The target is a VOC family protein from Pseudomonadota, possibly a single domain of it.

Target sequence: MIGYTTVGTNDLQRAMAFYDALFGSVGITRLLELPQIAAWGVNWSKPIFGVAKPYDGSRATPGNGVMIALGQRTRAKVRTLHAKALELGGSDEGMPGVRGADGSQAFYAAYVRDLDGNKLCFYCVGPGGDD

The binder is a 69-residue minibinder that starts from this sequence: QEVIVVKLNKQAAKEDPRRIAELLASMAYEILKGKKELPTLRIEGGTEETRRIIKELMEDFLSRRLSNN

Modelled complex:
Amino acid sequence: MIGYTTVGTNDLQRAMAFYDALFGSVGITRLLELPQIAAWGVNWSKPIFGVAKPYDGSRATPGNGVMIALGQRTRAKVRTLHAKALELGGSDEGMPGVRGADGSQAFYAAYVRDLDGNKLCFYCVGPGGDD
Amino acid sequence: QEVIVVKLNKQAAKEDPRRIAELLASMAYEILKGKKELPTLRIEGGTEETRRIIKELMEDFLSRRLSNN
Repeated sequence: MIGYTTVGTNDLQRAMAFYDALFGSVGITRLLELPQIAAWGVNWSKPIFGVAKPYDGSRATPGNGVMIALGQRTRAKVRTLHAKALELGGSDEGMPGVRGADGSQAFYAAYVRDLDGNKLCFYCVGPGGDD
Repeated sequence: QEVIVVKLNKQAAKEDPRRIAELLASMAYEILKGKKELPTLRIEGGTEETRRIIKELMEDFLSRRLSNN
């Protein structure tokens, strides 16, 4: 259903450096760059995550109640993304762990804010164990 | 008239160029809405064939959308 999303930035070059390194840590590369937008994804056939400067030149804000959840295949990738985001200067909003009951449908998640304050969730659904 | 440079990764040549052009036109339209003129598009990355197809499709999608403004 989702084609792409964007979150806002006030410094596109800084945001691109953050997301190139963050997503690069799990093998996801930048797909495109436009003057005010850059975007990453597994490939062009799947949902794409972007970061953009507001087109009207106004200051970007993170939006109250906005969060982008990015699904991962393994719990290890969730941990890698969380640790990498913090290394790159992001803020911790919830350490990696199961939310609710563990088991075959366990929701394993970690939460951060990027350098512009945008909230992200990295999650994996499943029993976990080895990655 | 402004030139918009679109930078693609090397995997773009292995993807459906129509899908790429549709997404790029959607993203570029957000930058361009409110403008009266179609910008010059320069596509970088991918193969020459892929760039040509994407440029033609983007120009078509954008010209139709911008002409309604």

The site on the target runs along the strand from Leu31 to Leu34 and its flanking loops, and takes in Tyr4, Ile37, Tyr55 and the loop bearing Trp44. The binder meets it mainly with its first strand and second helix. All structures and outcomes here are computed rather than measured, with effects on binding read from how the modelled interfaces score. Each mutant makes one substitution in the working design, the best so far, and is compared with it.

Changing binder Asn9 to Arg leaves predicted binding about the same. This loop residue trades hydrogen bonds to target Thr29 and the Arg30 backbone for a salt bridge with Glu33, while keeping its backbone bond to Leu31. Its positive charge also lies near target Arg30, which may offset any gain. Asn9 stays.

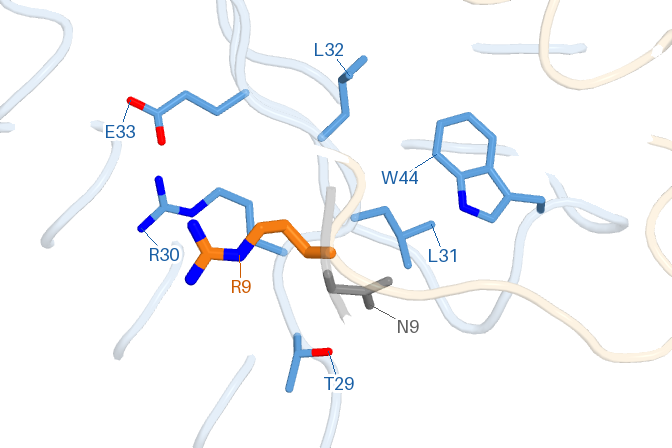
Binder Asn9 to Arg, with the old side chain in gray, the new one in orange, and target residues including Thr29, Arg30, Leu31 and Glu33 in blue. Only one of the repeated predictions is pictured each time, with dashes for its possible hydrogen bonds; only those that persist from model to model count as bonds in the text.

Met27 to Ile, in the binder's second helix, is predicted to weaken binding and is dropped. Methionine rests against target Tyr4 and Leu32, and a shorter, branched side chain may fit there less well. The mutant cannot be placed reliably, so its contacts are unknown.

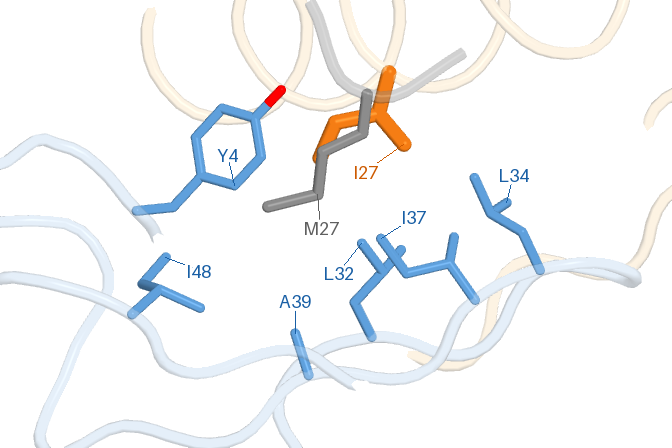
Binder Met27 to Ile, with target Tyr4, Leu32, Leu34 and Ile37.

Ile4 to Phe, in the binder's first strand, is predicted to strengthen binding. Isoleucine lies against target Pro35, whereas phenylalanine reaches Leu34 as well. The broad ring probably covers more of this nonpolar patch, and Phe4 enters the working design.

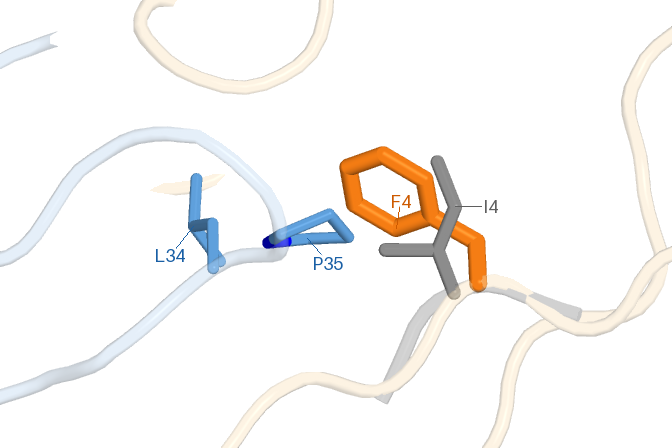
Binder Ile4 to Phe, beside target Leu34 and Pro35.

With binder Lys7 to Ile, predicted binding is far weaker, so lysine is retained. This strand residue lies against target Glu33 and pairs with it backbone to backbone, while the mutant yields no trustworthy complex. A long, positive side chain plausibly suits the acidic neighbor better than a branched hydrocarbon does.

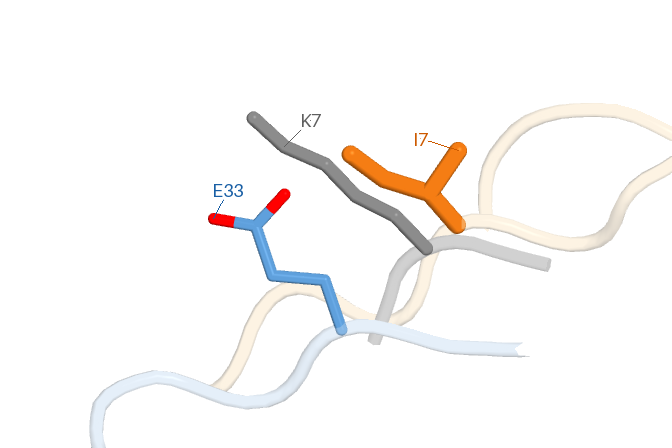
Binder Lys7 to Ile near target Glu33, with the mutant laid onto the earlier design's pose.

Val5 to Pro, in the same binder strand, is predicted to be helpful and is carried forward. Valine only grazes target Glu33, Leu34 and Pro35, but proline settles against Pro35. Binder Asn9 also gains contact with target Arg30, though binder Glu15 loses a hydrogen bond to target Ser45. Proline often disrupts strands, yet here its rigid ring may hold a shape that matches the target.

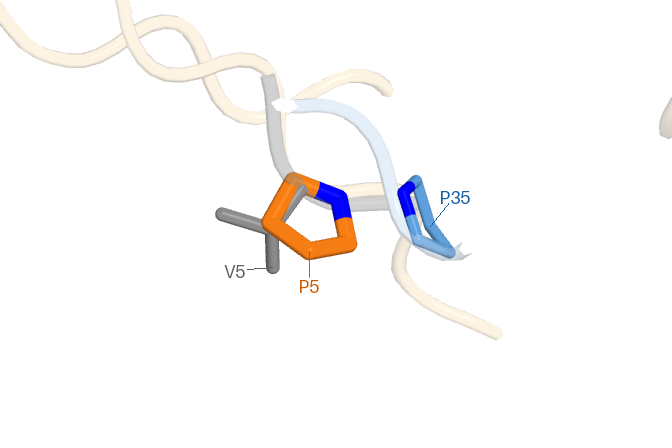
Binder Val5 to Pro, next to target Pro35.

Ile20 to Phe, in the binder's second helix, is predicted to impair binding and is set aside. Both side chains touch target Trp44, but binder Leu8 and Leu24 lose contact with that ring, and binder Lys7 loses a salt bridge to target Glu33. The bulkier residue may displace its neighbors, outweighing new contacts with target Thr29 and Leu31.

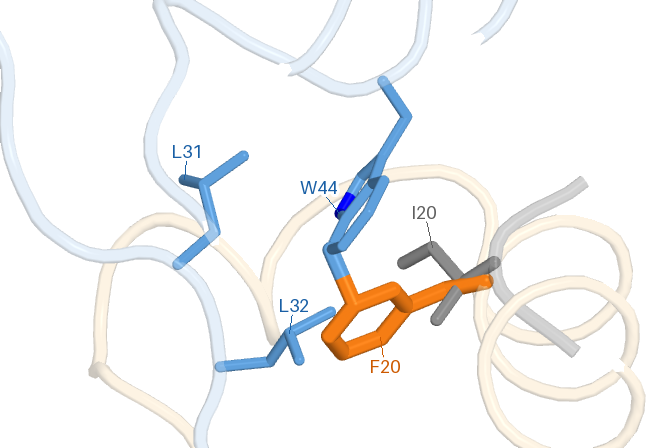
Binder Ile20 to Phe, with target Leu31, Leu32 and Trp44.

Binder Ile20 to Thr is predicted to be very harmful. Threonine still meets target Trp44, and binder Ala12 joins it, but binder Leu8 and Glu15 come away from the ring. Since a larger aromatic and a smaller polar residue both fare worse, the position seems to depend on size as well as hydrophobicity. Ile20 remains.

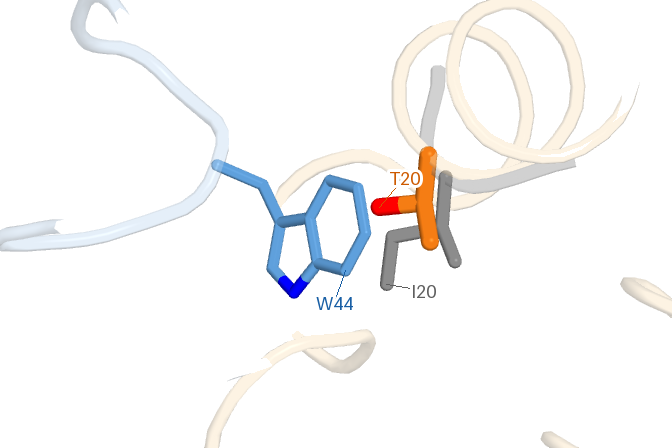
Binder Ile20 to Thr, beside target Trp44.

Binder Asn9 to Gln is predicted to be harmless but no help, and is not adopted. The longer amide keeps the backbone bond and packing with target Leu31 but lets go of Arg30, while binder Met27 gains contact with target Trp44. The Arg30 contacts may therefore count for little.

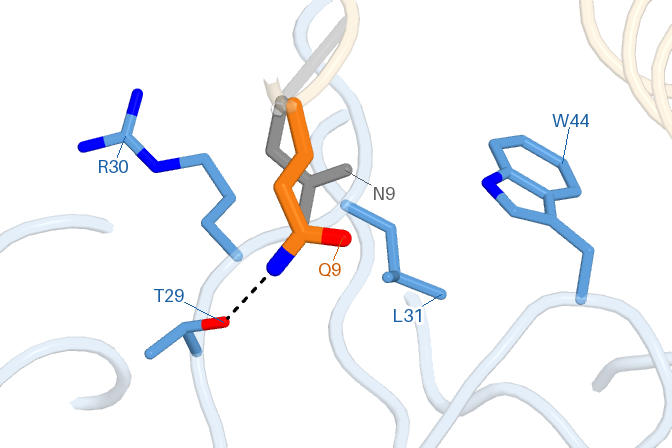
Binder Asn9 to Gln, with target Thr29, Arg30, Leu31 and Trp44.

Predicted binding is much weaker with Leu24 to Trp in the binder's second helix. Leucine fits against target Leu32 and Trp44, where a large indole may have no room. No dependable arrangement emerges for the mutant to confirm this, and the working design keeps Leu24.

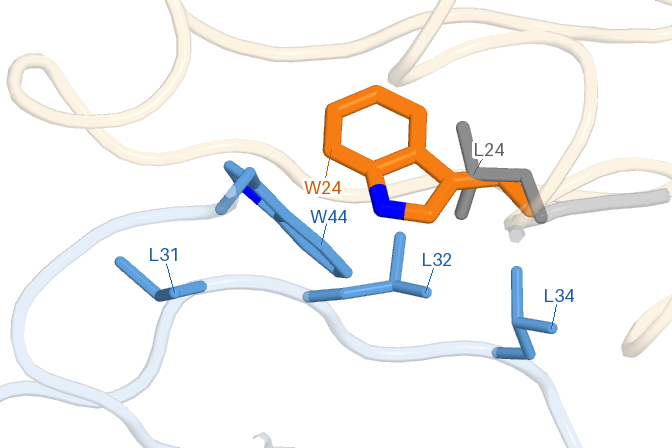
Binder Leu24 to Trp, with target Leu31, Leu32, Leu34 and Trp44.

Binder Pro5 to Lys is predicted to weaken binding greatly. Packing against target Pro35 gives way to glancing contact with Leu32, Glu33 and Leu34. Binder Lys7 loses its backbone bond to target Glu33, and binder Asn9 its hold on target Arg30. This supports the idea that proline helps align the strand, and Pro5 is kept.

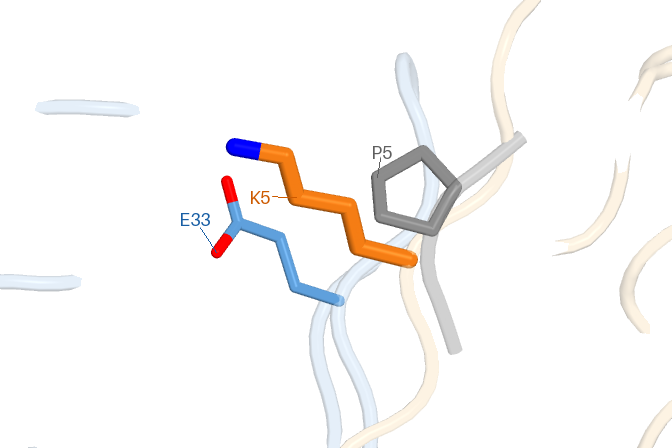
Binder Pro5 to Lys near target Glu33, with the old binder laid onto the new pose.

Ala28 to Ser, in the binder's second helix, makes little difference to predicted binding. Either small residue only brushes target Leu34. Binder Leu23 and Leu24 lose contact with target Trp44 as binder Asn9 gains a hydrogen bond to it, shifts that may cancel. Alanine stays.

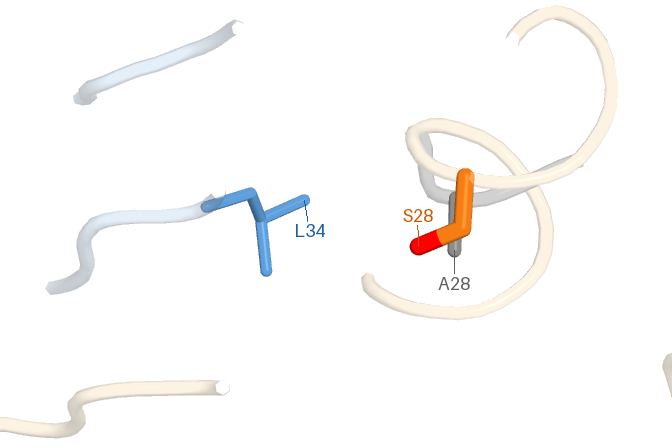
Binder Ala28 to Ser, near target Leu34.

Leu23 to Met, on the same binder helix, is predicted to be neutral and is not taken up. Leucine touches target Trp44, and the flexible methionine extends to Gly3, Tyr4 and Ile48 as well, while binder Asn9 loses its packing with target Arg30. The contacts do not explain why the wider reach brings no benefit.

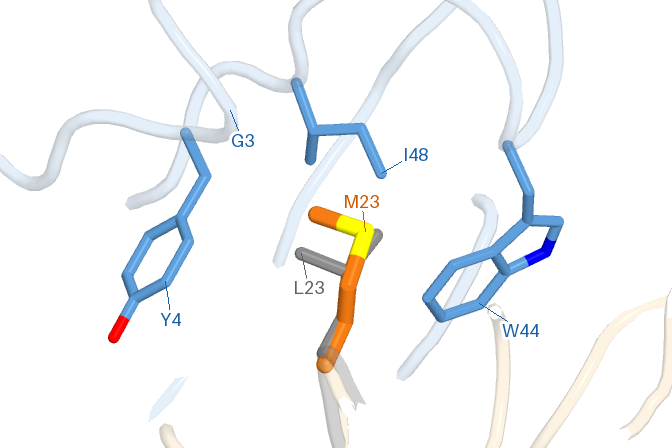
Binder Leu23 to Met, with target Gly3, Tyr4, Trp44 and Ile48.

Binder Asn9 to Gly is predicted to improve binding. Glycine keeps only the backbone bond to target Leu31, but binder Gln11 now hydrogen-bonds to target Thr29 and rests on Leu31. Binder Leu24 shifts from target Trp44 to Leu34, binder Leu8 also leaves Trp44, and the salt bridge from binder Lys7 to target Glu33 is lost. Glycine may let the loop bend in a way that Asn, Arg and Gln disfavor, bringing Gln11 into place. Gly9 joins the working design.

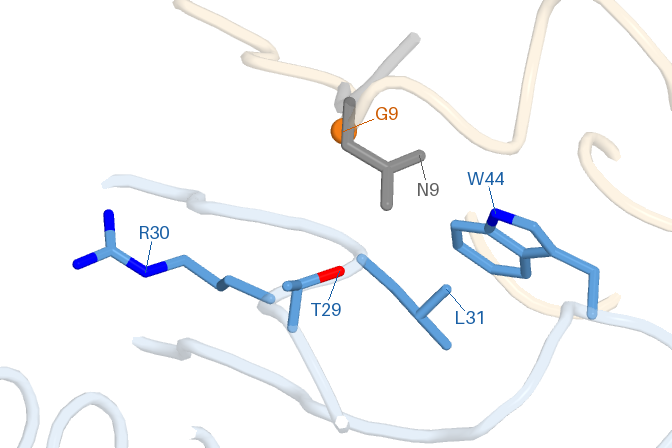
Binder Asn9 to Gly, with target Thr29, Arg30, Leu31 and Trp44.

With binder Ala28 to Ile, predicted binding is essentially unchanged. Isoleucine makes real contact with target Leu34, which alanine hardly reaches. However, binder Ile31 loses that same leucine, and binder Met27 loses target Ile37 and Trp44. The added bulk appears to redistribute the packing, and Ala28 is retained.

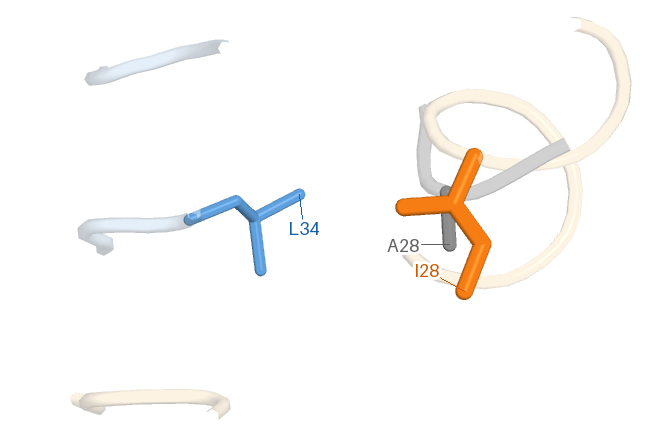
Binder Ala28 to Ile, near target Leu34.

Lys33 to Ile, in the loop after the binder's second helix, is predicted to be harmless. Lysine lies against target Tyr55, whereas isoleucine finds no consistent partner, suggesting that this contact contributes little. With nothing gained, Lys33 stays.

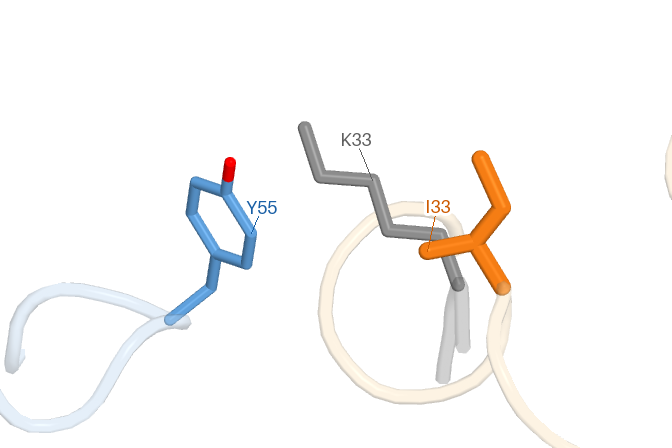
Binder Lys33 to Ile, with target Tyr55.

Val6 to Leu, in the binder's first strand, is predicted to be harmful and is discarded. Valine contacts target Leu34, and leucine adds Leu32. Meanwhile binder Leu24 moves from target Leu34 back to Trp44, binder Gln11 loses its bond to target Thr29, and binder Met27 parts from target Ile37. The longer side chain probably crowds a space shared by strand and helix.

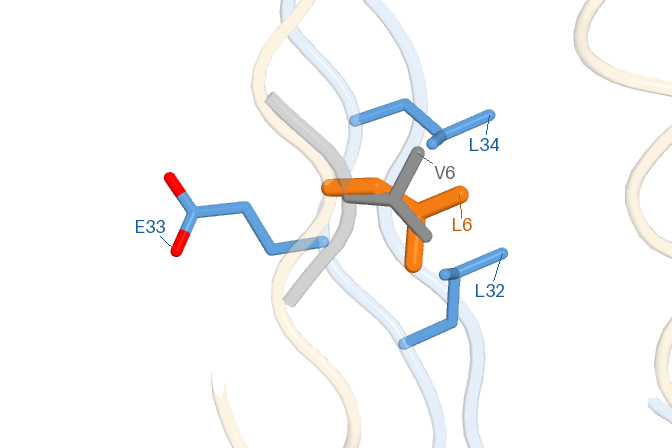
Binder Val6 to Leu, with target Leu32, Glu33 and Leu34.

Glu30 to Tyr, in the binder's second helix, has no clear effect on predicted binding. Glutamate skims target Tyr55, and tyrosine does no more than skim Tyr4 and Tyr55. The position seems too peripheral for either charge or ring to matter, and Glu30 remains.

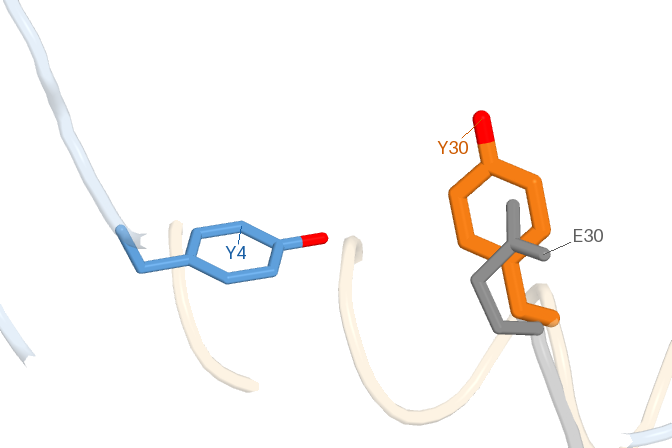
Binder Glu30 to Tyr, near target Tyr4.

The best design of the series carries Ile4 to Phe, Val5 to Pro and Asn9 to Gly. Its predicted binding is far stronger than that of the starting design, and its interface is modelled with confidence.

Final sequence: QEVFPVKLGKQAAKEDPRRIAELLASMAYEILKGKKELPTLRIEGGTEETRRIIKELMEDFLSRRLSNN

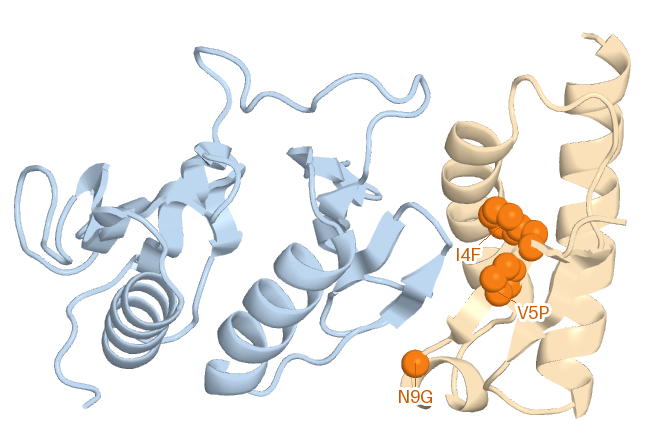
The whole final complex, with the target in pale blue, the binder in pale orange, and the side chains that differ from the start as orange spheres.

Against this target, the predictions favor a binder that pairs with the target strand through its backbone, from binder Lys7 to target Glu33 and from binder Gly9 to target Leu31. They prefer an aromatic ring at binder position 4 and proline at 5, both against target Pro35, and a compact valine at 6 against Leu34. Lysine is strongly preferred to isoleucine at 7, although the best design does without its salt bridge. Glycine does best at 9, with binder Gln11 reaching target Thr29 and Leu31.

On the binder helix, the predictions favor medium-sized nonpolar side chains: Ile20 against target Trp44, leucine or methionine at 23 beside it, Leu24 against target Leu32 and Leu34, and an unbranched Met27 among target Tyr4, Leu32, Ile37 and Trp44. Binder Glu15, Ser26 and Ile31 also make contact but, like Gln11, are untested, while the substitutions tried at 28, 30 and 33 change little. The changes to avoid are added bulk at binder positions 6, 20 and 24, a small polar residue at 20, isoleucine at 7 or 27, and lysine at 5.